The target was a transcriptional regulator from Streptomyces, possibly just one domain of it.

Target sequence: MSTEGHALEVDDVVHQRTRLSILSLLNEVGSAEFTYVRDTLDLTDGNLGRHVEVLTGRGLVTCERRPALGGRTRMWVTITREGRAAFGAEIEALRRLVQRYDAPRG

Starting nanobody, numbered sequentially along the chain: QVQLQESGGGLVQPGGSLRLSCIASGRTSSLFDMGWFRQVPGKERTFVSGIDGIDDSTYYVNSVKGRFTISRDRAKNTVYLQMNSLKPEDTAVYYCAAQGFVSPPIYWGQGTQVTVSS

Backbone model:
Amino acid sequence: MSTEGHALEVDDVVHQRTRLSILSLLNEVGSAEFTYVRDTLDLTDGNLGRHVEVLTGRGLVTCERRPALGGRTRMWVTITREGRAAFGAEIEALRRLVQRYDAPRG
Amino acid sequence: QVQLQESGGGLVQPGGSLRLSCIASGRTSSLFDMGWFRQVPGKERTFVSGIDGIDDSTYYVNSVKGRFTISRDRAKNTVYLQMNSLKPEDTAVYYCAAQGFVSPPIYWGQGTQVTVSS
């Protein structure tokens, strides 16, 4: 029996559940403030920071400080074109898996 | 999205006081940074005062420090600007601003006129 059709062709950096969630959120909104991402995904500062560092190292997101209304700077995270493409490839792989098991009943 | 409605502007003599209010509605958050800007005809809109959405730290341009006080009522989604010891230089349209956490980041009200003249 061939198992070649069951291999999930995903990028491990993108497929990791936390990083996939970060990319999903940012793909929807484009750019978001660090603490907003943290609280939306129920993460700690350290956990989010480590995953953002991994994503940045692969060029999938960028970070910058932007001034806020009160003069304080806040860290913003932005998905890149490469990040959107990598997220899209992940979604396509998962869609193919789901479609294999998506059979009508009744 | 977010709608901001200012009120409380008007005509006042030098040395007088006014209290501006700004009510936020729509997809608001009590964690938004809120603030006030002002604009004199022919010039750019400039920062007056802000209040941090997370810890309520307050910020002021130097020309209003000690005279203006920003505050907020998180339960009412309302920010206030108490303006004391008003000077003719404070004459401007005052705009409420709210900064969200996703792009685009800044929402603006329609403005309320403050006029200080003898």
């Amino acid at each position: 029996m061939s198992t070649e059709g069951h291999a999930l062709e995903v990028d491990d950096v993108v497929h990791q559940r936390t990083r996939l969630s970060i990319l999903s959120l940012l793909n929807e909104v484009g750019s978001a403030e660090f603490t907003y991402v943290r609280d939306t995904l129920d993460l700690t500062d350290g956990n989010l920071g480590r995953h953002v560092e991994v994503l940045t190292g692969r060029g999938l997101v960028t970070c910058e400080r932007r001034p806020a209304l009160g003069g304080r700077t806040r860290m913003w995270v932005t998905i890149t074109r490469e990040g959107r493409a990598a997220f899209g490839a992940e979604i396509e792989a998962l869609r193919r898996l789901v479609q294999r098991y998506d059979a009508p009943r009744g | 999205q977010v709608q901001l409605q200012e009120s409380g502007g008007g005509l006042v003599q030098p040395g007088g006081s006014l209290r501006l209010s700004c009510i936020a509605s729509g997809r608001t958050s009590s964690l938004f940074d809120m603030g006030w800007f002002r604009q004199v005809p022919g010039k750019e809109r400039t920062f007056v005062s802000g209040i941090d959405g997370i810890d309520d730290s307050t910020y002021y341009v130097n020309s209003v420090k000690g005279r203006f006080t920003i505050s907020r009522d998180r339960a009412k989604n309302t920010v206030y600007l108490q303006m004391n010891s008003l000077k003719p230089e404070d004459t401007a349209v005052y705009y409420c601003a709210a900064q969200g956490f996703v792009s685009p980041p800044i929402y603006w009200g329609q403005g309320t006129q403050v006029t200080v003249s003898s």

All structures and binding effects described here were predicted by computation, not measured.

## Step 1: position 33

The first replacement was aspartate 33 to threonine, in the binder's CDR1. Asp33 lay against the target's Leu69 and formed a salt bridge with its Arg74. The variant ranked about level with the parent, the best design so far, and was not kept. Thr33 hydrogen-bonded to Arg74 and met Ala68 and Leu69, while the binder's Ile54 settled against Arg74, perhaps offsetting the lost charge pair.

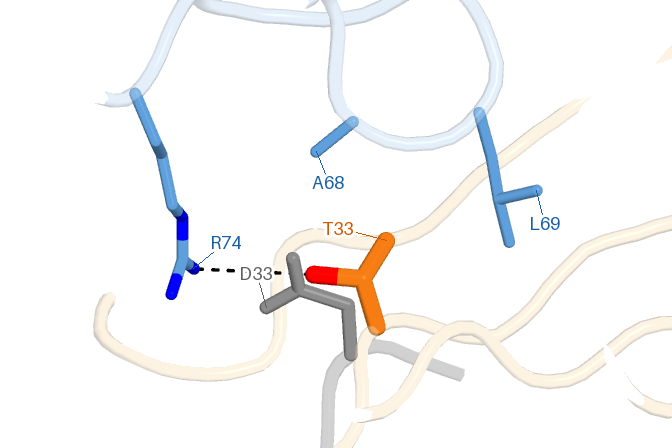
Aspartate 33 to threonine beside Ala68, Leu69 and Arg74, with the old side chain gray, the new one orange and target residues blue. Only one of the repeated predictions is pictured each time, with dashes for its possible hydrogen bonds; the discussion ignores those that don't recur across predictions.

## Step 2: positions 52 and 102

Aspartate 52 to glutamine in CDR2 came with valine 102 to tryptophan in CDR3. Asp52 formed salt bridges with the target's Arg72 and Arg74, and Val102 rested on its helical residues Val29 and Tyr36. The pair ranked worse and was dropped. No reliable binding pose emerged; lost charge, added bulk or both could have been responsible.

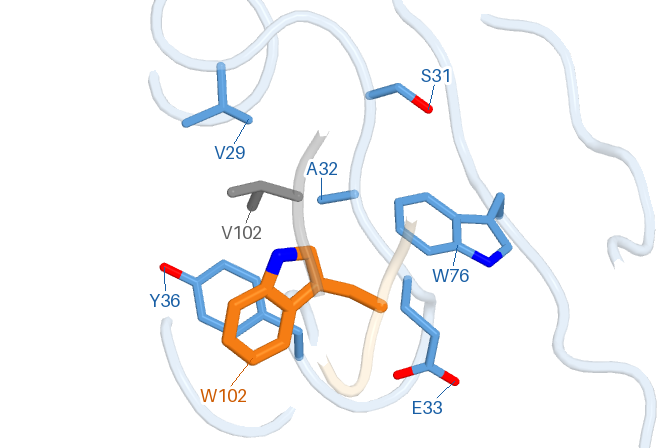
Valine 102 to tryptophan, overlaid on the parent's pose, near target Val29, Glu33, Tyr36 and Trp76.

## Step 3: positions 33 and 97

This step combined aspartate 33 to proline with alanine 97 to proline, at the base of CDR3. Both old residues touched the target's Leu69, and Asp33 also paired with Arg74. The parent stayed, as the variant ranked lower. Its placement was uncertain. Proline restricts the backbone and lacks an amide hydrogen, so either replacement might have distorted the surface holding Leu69.

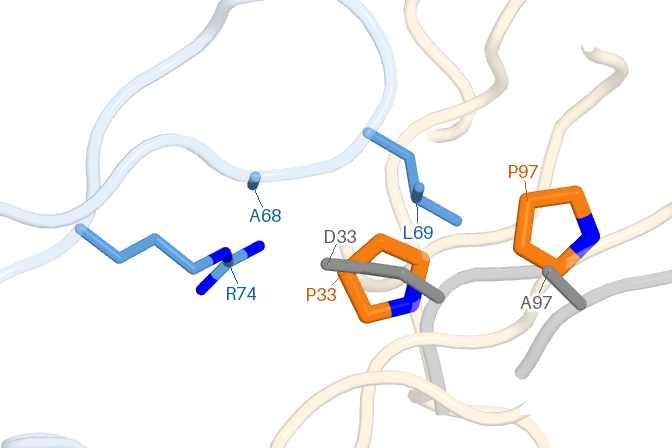
Aspartate 33 to proline and alanine 97 to proline, with target Ala68, Leu69 and Arg74.

## Step 4: positions 52 and 55

In CDR2, aspartate 52 to isoleucine accompanied aspartate 55 to isoleucine. Both aspartates paired with the target's Arg72, and Asp52 also with Arg74. The change was predicted to weaken binding and was discarded. The complex could not be modelled with confidence, plausibly because hydrocarbon side chains offer nothing to an arginine's positive charge.

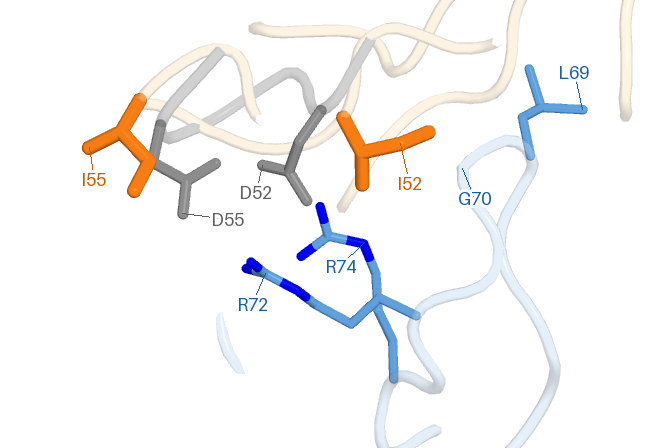
Aspartates 52 and 55 to isoleucine, overlaid on the parent's pose, near target Leu69, Arg72 and Arg74.

## Step 5: positions 33 and 52

Next came aspartate 33 to glutamate with aspartate 52 to isoleucine, altering both binder acids that engaged the target's Arg74. This design ranked below the parent and was set aside. It had no dependable pose. Glutamate preserved the charge at 33, but its longer reach may have been no substitute for an acid at 52.

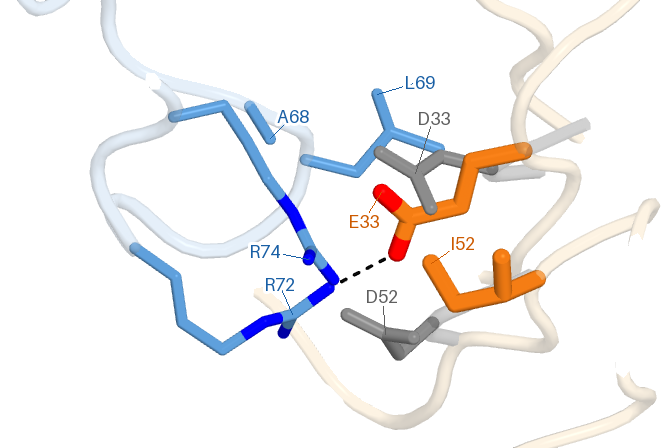
Aspartate 33 to glutamate and aspartate 52 to isoleucine, with target Leu69, Arg72 and Arg74.

## Step 6: positions 33 and 57

Aspartate 33 to glycine was joined by serine 57 to leucine in CDR2. Asp33 contacted the target's Leu69 and Arg74, whereas Ser57 only grazed Arg72. The ranking hardly moved, and the parent remained. Gly33 and Leu57 made only glancing contact with Leu69 and Arg72 respectively, while the binder's Phe32 came against Arg74. As in step 1, the salt bridge from position 33 seemed dispensable.

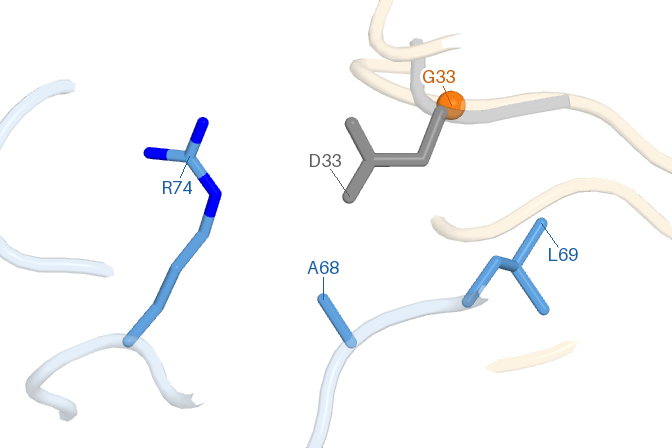
Aspartate 33 to glycine, with target Ala68, Leu69 and Arg74.

## Step 7: positions 52 and 55

Aspartate 52 to glutamine and aspartate 55 to threonine put neutral polar groups in place of the acids facing the target's Arg72 and, from 52, Arg74. The result ranked worse and was not retained. No convincing pose was found, suggesting that hydrogen-bonding ability alone could not replace negative charge here.

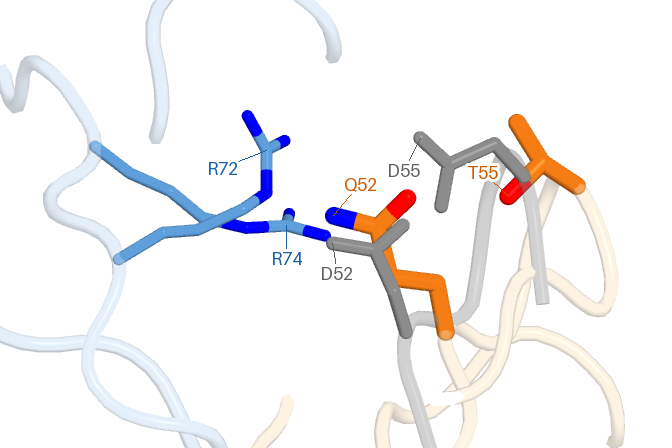
Aspartate 52 to glutamine and aspartate 55 to threonine, with target Arg72 and Arg74.

## Step 8: positions 52 and 53

Aspartate 52 to isoleucine was paired with glycine 53 to isoleucine. Asp52 bridged the target's two arginines, and Gly53 lightly brushed Arg74. Ranking lower, the variant was abandoned. Its position on the target was unresolved. Besides the missing charge, a branched side chain at 53 might have strained CDR2.

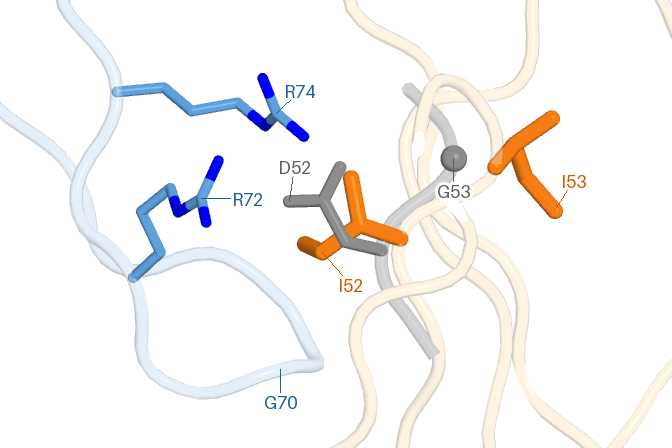
Aspartate 52 and glycine 53 to isoleucine, overlaid on the parent's pose, near target Gly70, Arg72 and Arg74.

## Step 9: positions 54 and 57

The replacements were isoleucine 54 to phenylalanine and serine 57 to aspartate, both in CDR2. Ile54 skimmed the target's Thr35 and Arg74, and Ser57 skimmed Arg72. Together they ranked far better, and this design became the parent.

Phe54 lay against the target's Glu33, Thr35, Tyr36 and Arg74, and Asp57 formed a salt bridge with Arg72. The binder's Asp55 gave up its own bridge to Arg72, and its Tyr59 left the target's Gly70. A broad ring probably filled the space between helix and strands more fully, while the new acid took over at Arg72. Neither replacement could be credited alone.

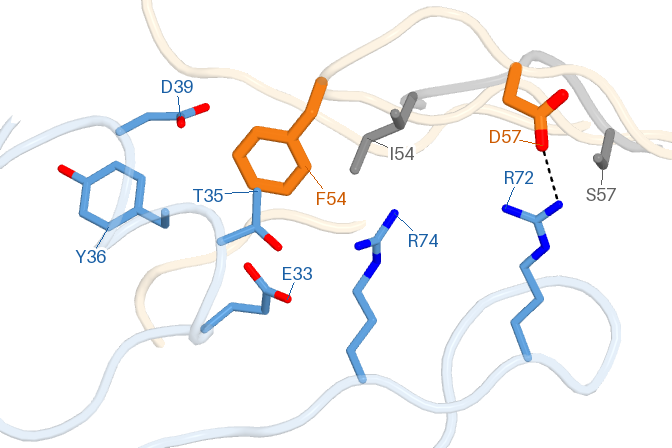
Isoleucine 54 to phenylalanine and serine 57 to aspartate, with target Glu33, Thr35, Tyr36, Arg72 and Arg74.

## Step 10: position 102

Valine 102 to threonine changed the CDR3 residue resting on the target's Val29 and Tyr36. It was predicted to strengthen binding and was carried forward. Thr102 touched the same residues, so the contacts did not explain the gain. Threonine keeps valine's branched shape, and its hydroxyl may have suited a partly exposed spot.

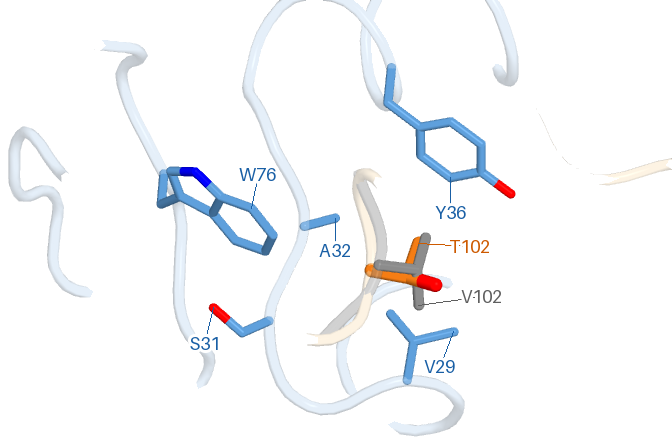
Valine 102 to threonine, with target Val29, Ser31, Tyr36 and Trp76.

## Step 11: positions 33 and 54

Aspartate 33 to glutamate came with phenylalanine 54 to isoleucine. Asp33 met the target's Leu69 and Arg74, and Phe54 covered Glu33, Thr35, Tyr36 and Arg74. The variant ranked far lower and was dropped. It lacked a trustworthy pose. Losing the ring was a plausible cause, but the longer acid at 33 could also have contributed.

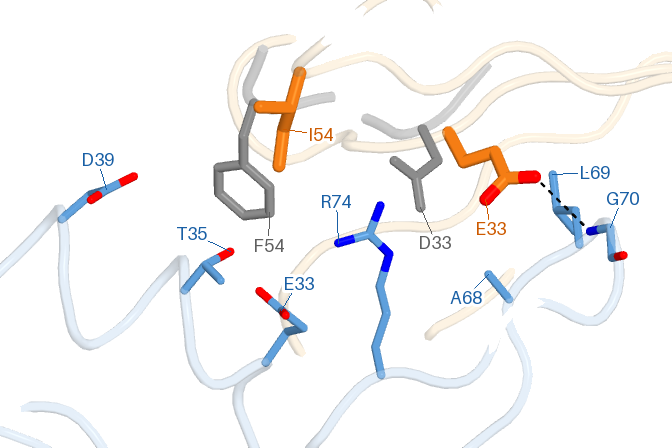
Phenylalanine 54 to isoleucine and aspartate 33 to glutamate, with target Glu33, Thr35, Leu69 and Arg74.

## Step 12: position 52

Aspartate 52 to glutamine was now made alone, at the residue bridging the target's Arg72 and Arg74. It ranked far worse, leaving the parent in place. No pose could be assigned confidently. This isolated the importance of Asp52: a longer, neutral amide apparently could not hold the arginines, which may also help explain steps 2 and 7.

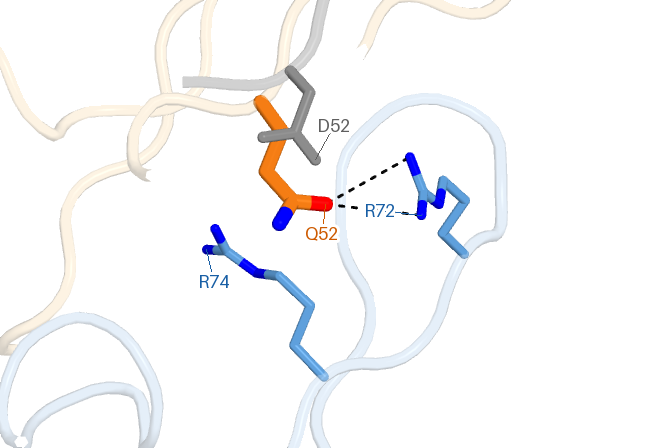
Aspartate 52 to glutamine, with target Arg72 and Arg74.

## Step 13: positions 35 and 101

Glycine 35 to phenylalanine in CDR1 accompanied phenylalanine 101 to methionine in CDR3. Gly35 just reached the target's Leu69. Phe101 lay against Glu33, Tyr36 and Arg74, with a hydrogen bond joining its backbone to that of Glu33. Predicted binding weakened sharply, and the pair was discarded. The pose was uncertain. A ring at 35 may have crowded Leu69, or flexible methionine may have replaced a flat ring poorly.

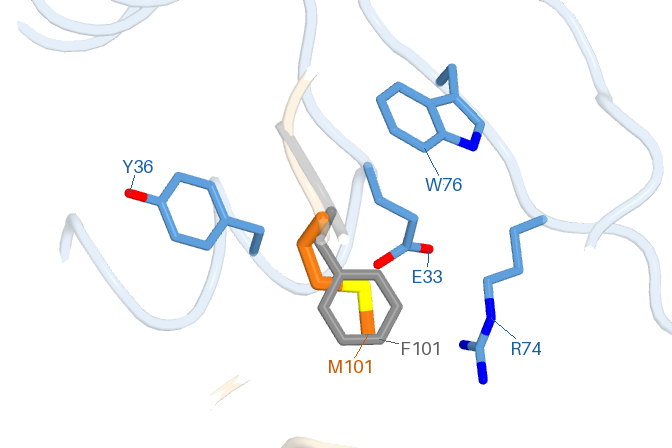
Phenylalanine 101 to methionine, with target Glu33, Tyr36, Arg74 and Trp76.

## Step 14: positions 34 and 100

Methionine 34 to phenylalanine in CDR1 was combined with glycine 100 to asparagine in CDR3. The old residues had only marginal contact with the target's Leu69 and Trp76, respectively. The design ranked far below the parent and was not kept. With no reliable pose, contacts explained little. Position 34 usually points into a nanobody's core and glycine permits unusual turns, so the loops may have changed shape.

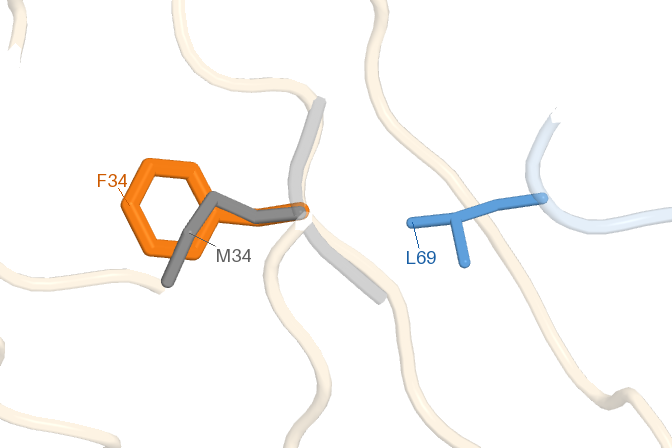
Methionine 34 to phenylalanine, with target Leu69.

## Step 15: positions 104 and 105

Proline 104 to threonine and proline 105 to threonine changed neighbouring CDR3 residues, neither in consistent contact with the target. This variant ranked higher and became the parent. Thr104 now rested on the target's Trp76, while Thr105 still had no stable partner. Removing the prolines may have let the loop relax toward Trp76, though their separate effects were unknown.

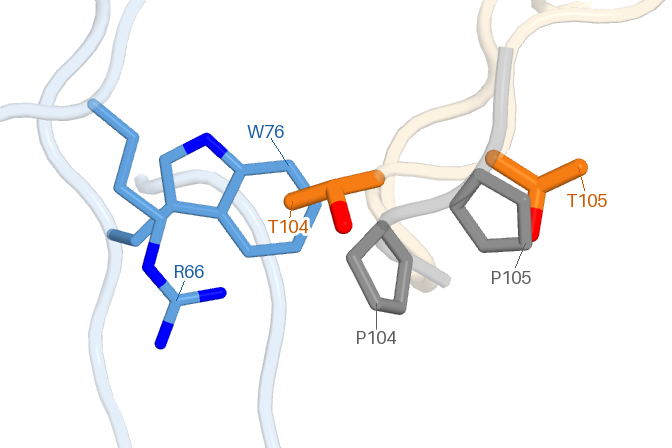
Prolines 104 and 105 to threonine, with target Arg66 and Trp76.

## Step 16: positions 35 and 99

Glycine 35 to serine came with glutamine 99 to asparagine in CDR3. Gly35 grazed the target's Leu69, and Gln99 lay firmly against it. The pair ranked far worse and was set aside. Both new residues only brushed Leu69. The binder also lost Asp57's salt bridge to Arg72, Tyr59's hydrogen bond to the Leu69 backbone and Thr104's contact with Trp76. Small changes around Leu69 had apparently shifted the wider interface.

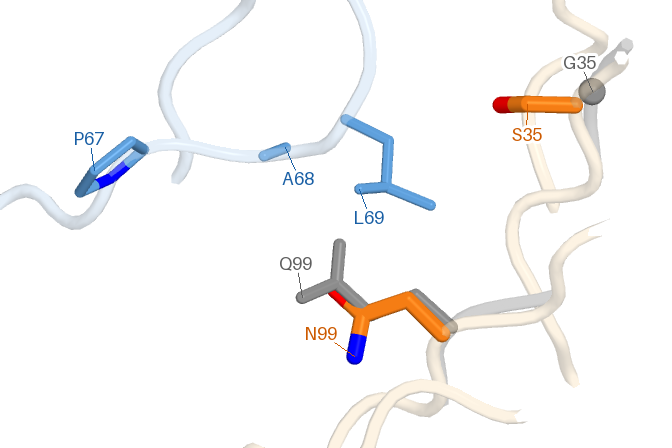
Glutamine 99 to asparagine and glycine 35 to serine, with target Pro67, Ala68 and Leu69.

## Step 17: positions 59 and 102

Tyrosine 59 to phenylalanine in CDR2 was paired with threonine 102 to asparagine. Tyr59 hydrogen-bonded to the backbone of the target's Leu69 and leaned on Arg72; Thr102 met Val29 and Tyr36. The replacements were predicted to weaken binding greatly and were dropped. No dependable pose resulted. Loss of the tyrosine hydroxyl or of threonine's compact shape could have been responsible.

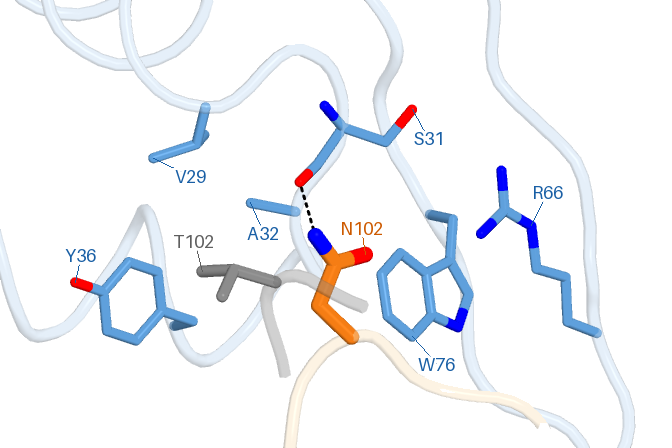
Threonine 102 to asparagine, with target Val29, Ser31, Tyr36 and Trp76.

## Step 18: position 52

Aspartate 52 to glutamate lengthened the acid that paired with the target's Arg72 and Arg74. It ranked far lower, and the parent stood. Glu52 kept the salt bridges, but the binder's Phe54 left Glu33, Thr35 and Arg74 and gained contact with Asp39. The extra methylene probably displaced CDR2, implying that length mattered here as well as charge.

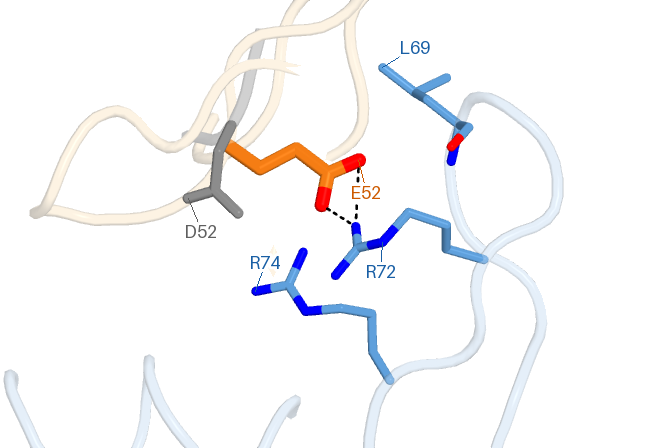
Aspartate 52 to glutamate, with target Leu69, Arg72 and Arg74.

## The resulting design

The best design came from step 15 and carried Phe54, Asp57, Thr102, Thr104 and Thr105. It ranked far better than the start, with a confidently predicted interface.

Final sequence: QVQLQESGGGLVQPGGSLRLSCIASGRTSSLFDMGWFRQVPGKERTFVSGIDGFDDDTYYVNSVKGRFTISRDRAKNTVYLQMNSLKPEDTAVYYCAAQGFTSTTIYWGQGTQVTVSS

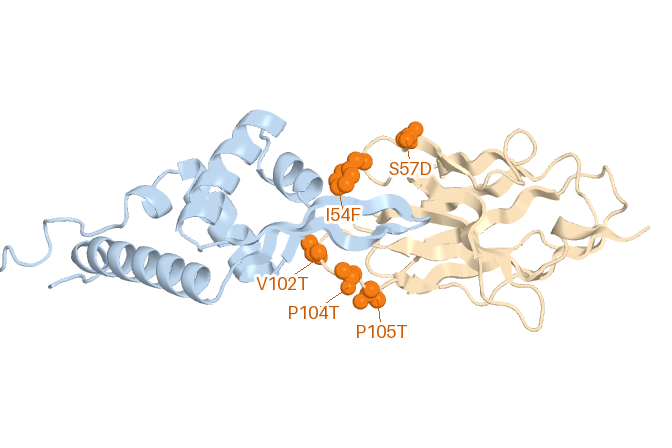
The whole final complex, with the target pale blue, the binder pale orange and side chains that differ from the start as orange spheres.

The predictions favored short acids facing the target's Arg72 and Arg74, above all the binder's Asp52, where even glutamate ranked far worse. Asp57 at Arg72 was favored together with an aromatic ring at 54 against Glu33, Thr35, Tyr36 and Arg74. Position 33 was more forgiving, accepting threonine or glycine in the starting design.

The target's Leu69 was enclosed by the binder's framework Phe37 and Phe47 and by Gln99 and Ile106, with Tyr59 hydrogen-bonding to its backbone. In CDR3, the favored arrangement placed Phe101 along the target's Glu33 and Tyr36, a small branched threonine at 102 on Val29 and Tyr36, and Thr104 on Trp76 in place of the proline pair.

The predictions argued most clearly against neutralizing or lengthening Asp52. On the weaker evidence of paired replacements, they also discouraged enlarging the binder's glycines at 35, 53 and 100, adding prolines or bulk near Leu69, shortening Gln99, and removing the rings at 54 and 101 or the hydroxyl at 59.